Mutating a helical minibinder against a DUF3486 family protein

The starting design was a 65-residue minibinder with two helices joined by a loop, and it had no reliable modelled position on its target, a DUF3486 family protein from Planctomycetota. All structures and effects on binding described here were computed, not measured.

Target sequence: MSPDDTKKRIVNEIKARAYDDKYIDRNEEREIVRIAIELGVTVESALVALGQVCDEFSYVLESRILKQIEDQLATAAANDGKIDQQEFDLIFGNVKRAAQGKKTDRELKKMVVQVMESTGNNKVRTGWFSDWYSSLKRDLGV

Starting binder sequence: NEENMTEKQLEIALAQLHAAIDRLADKEIRAGGPDPETDEEIERLARRRLRVLRTLKEKRRARAA

The two are predicted to dock like this:
């Protein structure tokens, strides 16, 4: 298969997965990368191509959102290792902007909580009359 | 350096960061979607905003103690 044919195949796989909602989740990204590797493309080249296609066609790439969440959580937790509710709300607002209306508020809050739990940035500062984080997790089913 | 700023300076910086992020987000909407350079700048400003907010809260807490 020629390099041009390989590129067209990868672009078509990206477009097929983004067709309905212009959003590529982690599972779709993994499948696109797997297909590219089967066609003889490196992981790095496949990820660059994916990013370029998403930029060109205005597709939202979930892994970029997840990276932003991780970096912002690390920033918020830098001094005392704790996240307060106002910081969570700011991170959620940035995530909502980046998602461009393609995910619900509930889905996006769930993404932030999941990254908090998976990275260990899940220690929170609470008010004396409220445990906002436990309530949030209960509401989200996490 | 946020730690060297007064509460008033931090409040002004917070408002300026909110406005700057809003302007860049509007630029992306008008352009029809994400732009890598704009996204990088928004991300830098968003992290600065988190630092400014944290520092402001710490100074307010120390004053009230």
């Amino acid at each position: 298969m020629s390099p041009d044919d390989t590129k067209k195949r990868i672009v078509n796989e990206i477009k097929a997965r983004a067709y309905d909602d212009k959003y590529i989740d982690r599972n779709e990204e993994r499948e696109i990368v797997r297909i590219a590797i089967e066609l003889g493309v490196t992981v790095e080249s496949a990820l660059v191509a994916l990013g370029q296609v998403c930029d060109e066609f205005s597709y939202v790439l979930e892994s970029r959102i997840l990276k932003q969440i991780e970096d912002q959580l690390a920033t918020a937790a830098a001094n005392d290792g704790k996240i307060d509710q106002q910081e969570f709300d700011l991170i959620f607002g940035n995530v909502k902007r980046a998602a461009q209306g393609k995910k619900t508020d509930r889905e996006l809050k769930k993404m932030v909580v999941q990254v908090m739990e998976s990275t260990g940035n899940n220690k929170v500062r609470t008010g004396w009359f409220s445990d906002w984080y436990s309530s949030l997790k209960r509401d989200l089913g996490v | 350096n946020e730690e060297n700023m007064t509460e008033k300076q931090l409040e002004i910086a917070l408002a300026q960061l909110h406005a700057a992020i809003d302007r860049l987000a509007d630029k992306e909407i008008r352009a029809g979607g994400p732009d890598p350079e704009t996204d990088e700048e928004i991300e830098r400003l968003a992290r600065r905003r988190l630092r400014v907010l944290r520092t402001l809260k710490e100074k307010r807490r120390a004053r009230a103690a």

The first trial, E28→K, reversed a charge in the binder's first helix, where the glutamate had no assignable partner. Predicted affinity stood below that of the starting design. The variant could not be placed reliably either, so no contact explained the loss.

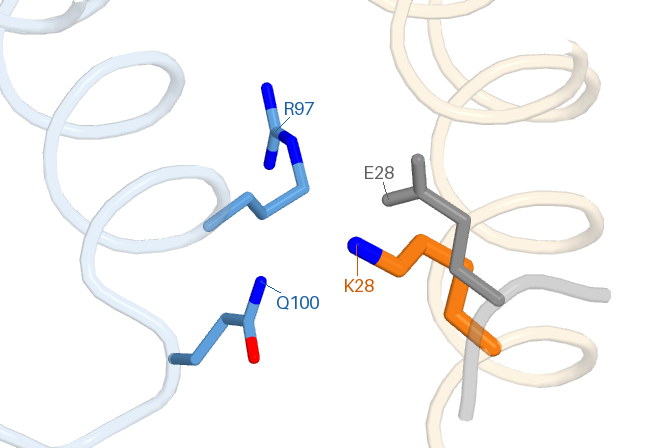
E28→K near target R97 and Q100, with the old side chain gray, the new one orange and target residues blue. Only one of the repeated predictions is pictured each time, with dashes for its possible hydrogen bonds; some don't hold up in repeat predictions, and the text doesn't count them.

E28→A cut the same glutamate back to a methyl group. Modelled binding was worse, and the pose stayed uncertain. Since both removing and reversing the charge hurt, the acid itself may have been useful.

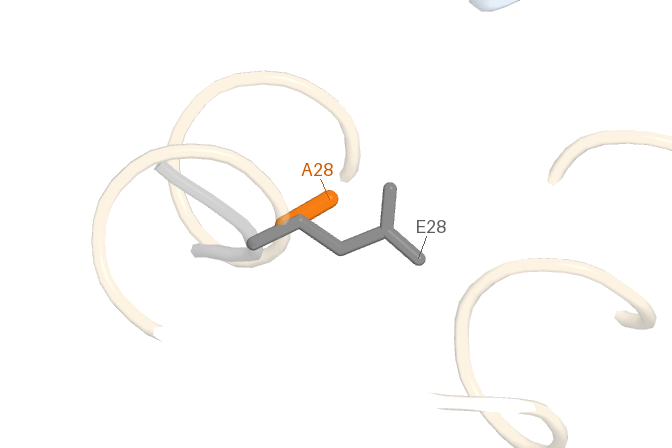
E28→A, with the old binder laid onto the new pose and no target residue close enough to draw.

R47→Q replaced an arginine of unknown contacts in the second helix with a neutral amide. Predicted affinity went down, with no dependable structure to show why.

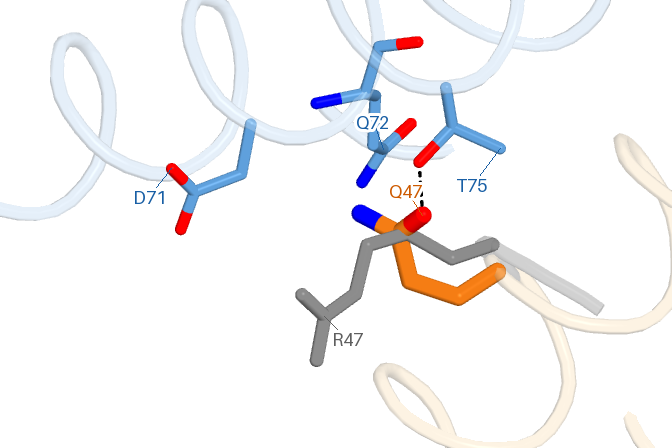
R47→Q with target D71, Q72 and T75.

I42→L moved the branch point of a hydrophobic side chain, also in the second helix and without known partners. Computed affinity fell below the starting level, and the binder remained unplaced.

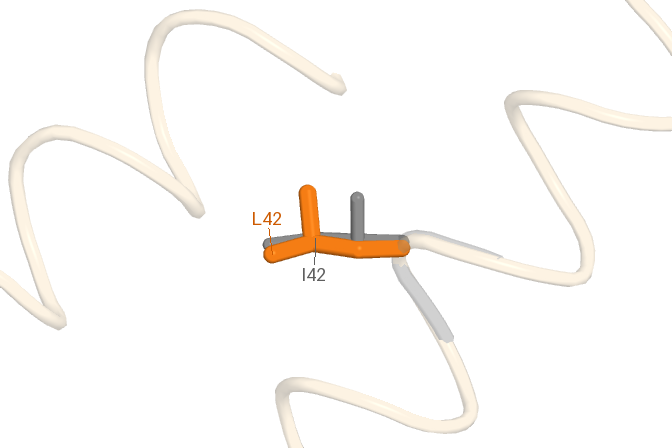
I42→L, with the old binder laid onto the new pose and no target residue within drawing range.

I42→Q made that position polar. Binding was predicted to be worse, again without a trustworthy pose. Neither similarly sized replacement had helped, whatever its polarity.

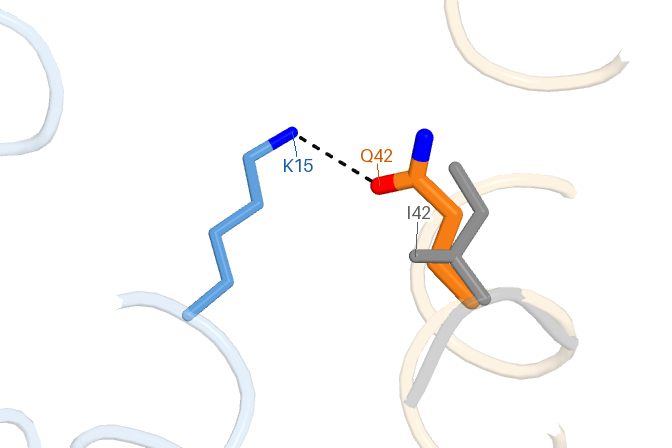
I42→Q with target K15, the old binder laid onto the new pose.

L50→M swapped a second-helix leucine, its contacts undefined, for a more flexible hydrophobic residue. Predicted affinity dropped, for no reason the uncertain model could supply.

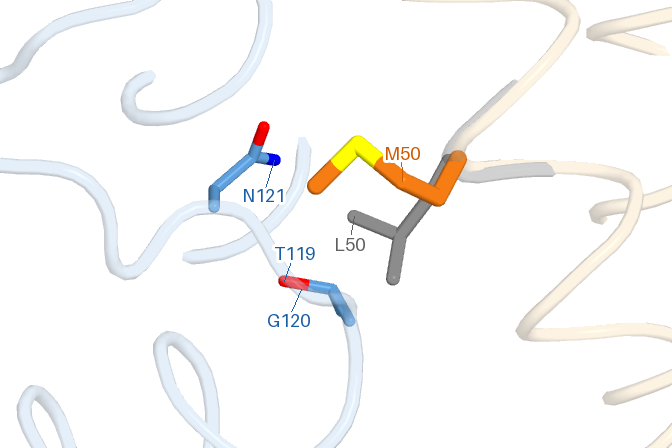
L50→M with target T119, G120 and N121, the old binder laid onto the new pose.

R54→H put a shorter, mostly neutral ring one turn further along, where the arginine had no established partner. Computed affinity stood about level with the start. The pose was still unresolved, and the mutation was not kept.

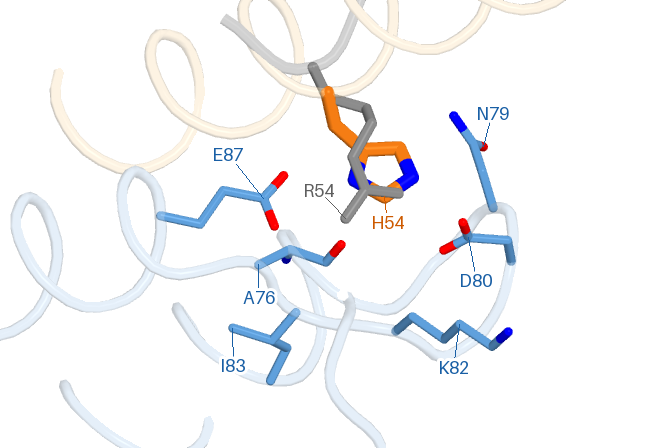
R54→H with target A76, N79, D80, K82, I83 and E87.

K57→D reversed a charge late in the second helix, again with no contacts to go on. Modelled binding was worse. The binder was still unplaced, though the lost positive charge or aspartate's poor fit to helices could have contributed.

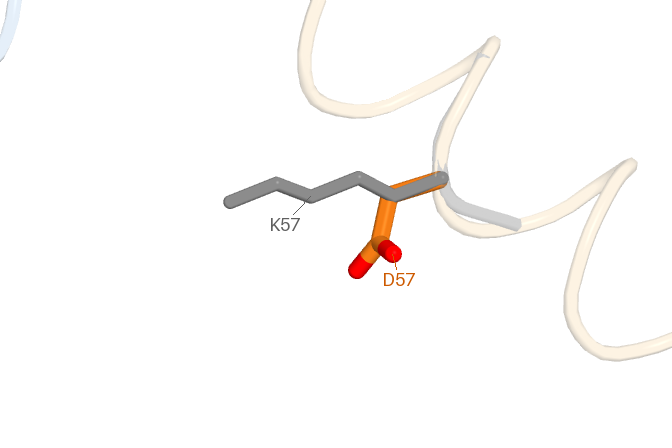
K57→D, with the old binder laid onto the new pose and no target residue near enough to draw.

A25→P introduced proline at a first-helix alanine with no known partner. Predicted affinity declined, and no clear pose emerged. Proline lacks the backbone NH for helical hydrogen bonding and may have distorted the helix.

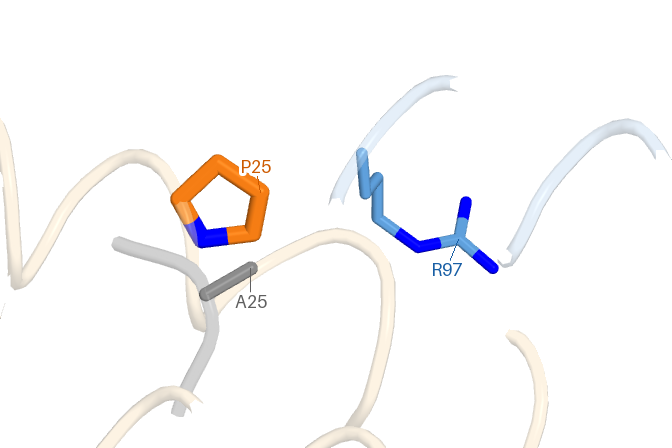
A25→P with target R97.

E43→N exchanged a second-helix glutamate, also without defined contacts, for a shorter, neutral amide. Predicted affinity stood far above that of the start, making this the best design so far. The binder now had a credible pose, with N43 hydrogen-bonded to target Q72. Asparagine can both donate and accept hydrogen bonds, which probably suited this glutamine-bearing surface, and the change may also have relieved repulsion from target D71.

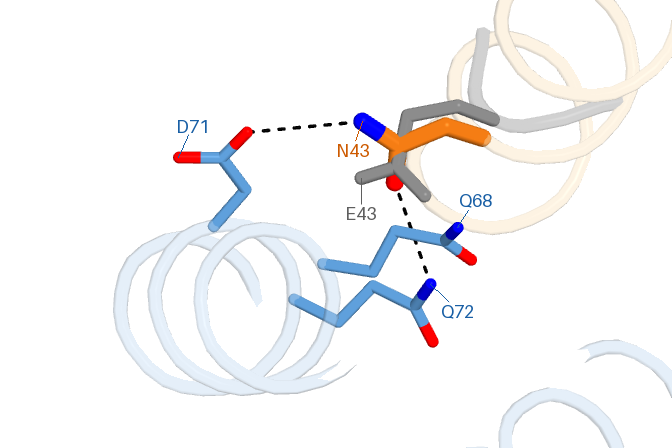
E43→N with target Q68, D71 and Q72.

On that background, I29→K replaced a first-helix isoleucine that only grazed target Q100. Modelled binding was better, and the mutation was carried forward. K29 made no persistent contact with the target, so contacts did not explain the gain; a largely exposed position may simply have suited a charged residue.

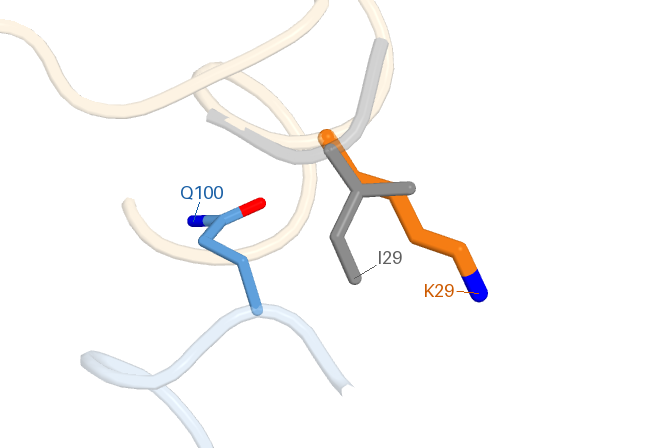
I29→K with target Q100.

I42→A then trimmed the isoleucine, which now lay against target R97. Predicted affinity went up, and this mutation joined N43 and K29. The alanine still touched R97. Binder E28 and D39 gained hydrogen bonds to target Q100 and Q68, respectively, and binder A46 came against target N94, while binder R47 lost touch with target T75. The smaller side chain seemed to let the helices settle closer, a relief that leucine and glutamine would not have offered.

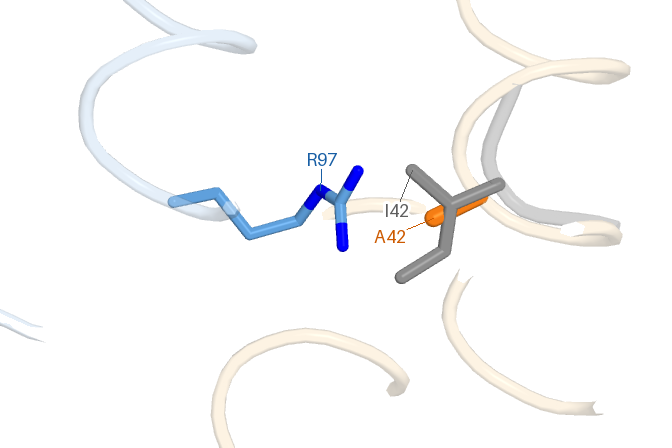
I42→A with target R97.

L50→Y enlarged a leucine that nestled among target Q72, E87, L90 and I91. Computed affinity fell far below that of the best design so far, and the pose became unreliable. The pocket probably could not accommodate a rigid ring with a polar tip. Together with the earlier methionine result, this suggested that leucine's shape mattered as well as its hydrophobicity.

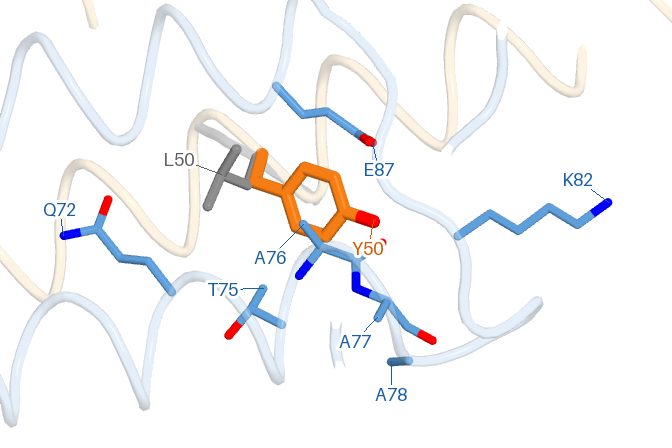
L50→Y laid onto the earlier design's pose, with target residues including Q72, T75, A76 and E87.

P36→L altered the start of the second helix, where the proline rested on target D55. Predicted binding was essentially unaffected, and proline stayed. L36 made a backbone hydrogen bond to D55 and leaned on target R64. Binder G32, D35 and N43 gained contacts with target S58, D55 and D71, respectively, but binder E28 lost its bond to Q100, and P34 in the binder's loop left target S58 and V60. The gains and losses apparently cancelled.

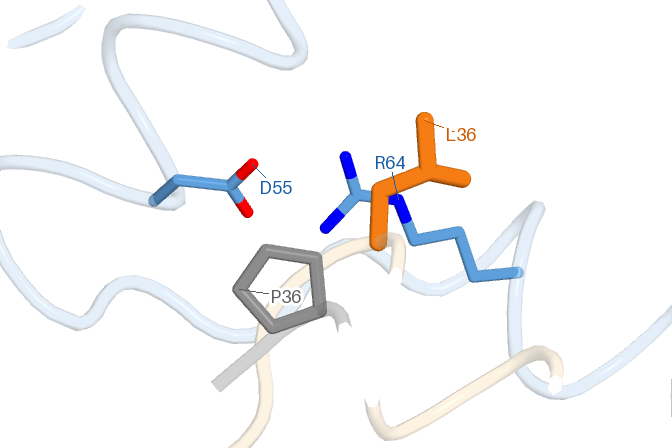
P36→L with target D55 and R64.

N43→E restored the original glutamate where asparagine now hydrogen-bonded to target Q68, Q72 and N94 and also lay against Q68. Predicted affinity dropped sharply, and the binder again had no dependable placement. K29 and A42 thus could not compensate. A longer, charged side chain that cannot donate hydrogen bonds was presumably a poor match for this cluster of amides.

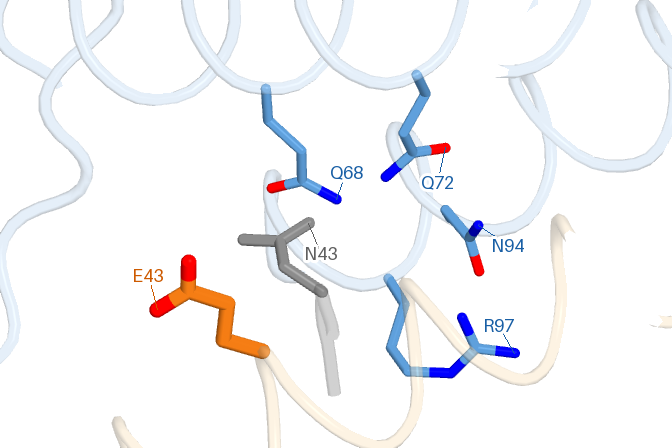
N43→E with target Q68, Q72, N94 and R97.

D39→Y replaced a second-helix aspartate that hydrogen-bonded to target Q68 and formed a salt bridge with target R97. Computed affinity stood below that of the best design so far. The tyrosine bonded to the backbone of target R64 and lay against R64 and Q68. Binder N43, A46 and R47 picked up contacts with target D71, Q72 and T75, respectively, but binder P34 left S58 and V60, and A42 left R97. The new contacts likely failed to repay the lost charge pair and the displaced loop.

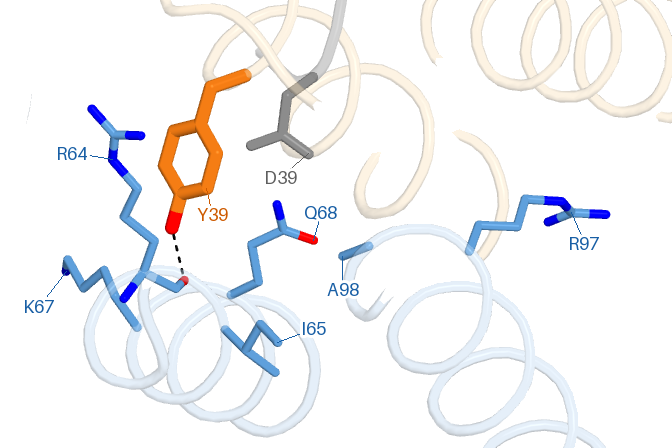
D39→Y with target residues including R64, Q68 and R97.

A42→W put the largest side chain where alanine touched target R97. Modelled binding was far worse, and no reliable pose remained. The indole probably crowded the target, consistent with alanine being the only replacement that had helped here.

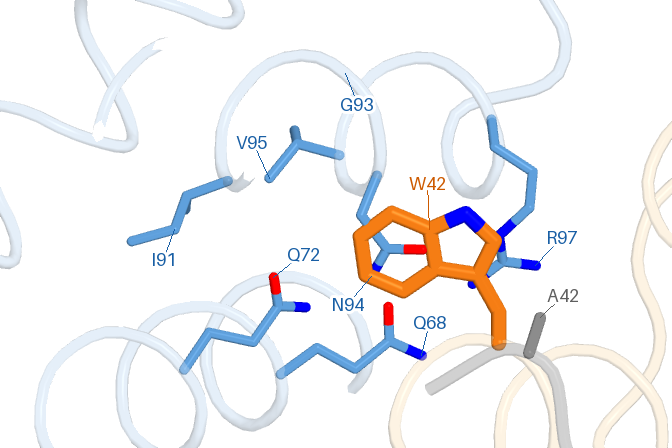
A42→W laid onto the earlier design's pose, with target residues including Q68, I91, N94 and R97.

The best design overall carried E43→N, I29→K and I42→A. Its predicted binding was far better than that of the start, and its interface was modelled with confidence.

Final binder sequence: NEENMTEKQLEIALAQLHAAIDRLADKEKRAGGPDPETDEEANRLARRRLRVLRTLKEKRRARAA

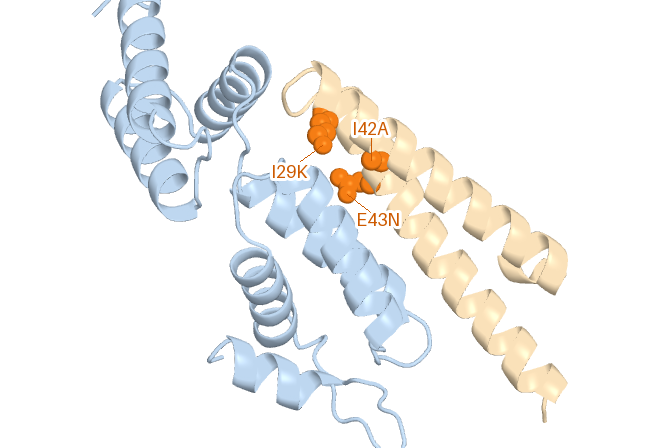
The final complex, with the target pale blue, the binder pale orange and side chains that differ from the start as orange spheres.

The predictions favor a binder that lays its second helix along the target with a short, neutral amide at 43 for target Q68, Q72 and N94, a small residue at 42 beside target R97, and leucine at 50 in the pocket that includes target L90 and I91. They also favor acids at binder 28 and 39, flanking R97, and lysine over isoleucine at 29.

Further along, binder K57 paired with target D84, and binder R54 with target D80 and E87, while binder R47 lay against target D71 and Q72. Basic residues appear suitable there, although mutations at these positions were tried only before the pose was defined, and histidine at 54 made little difference. Position 36 accepted either proline or leucine. The modelled results argue against glutamate at 43, aromatic bulk at 39, 42 or 50, reversed charges at 28 or 57, and proline at 25 within the first helix.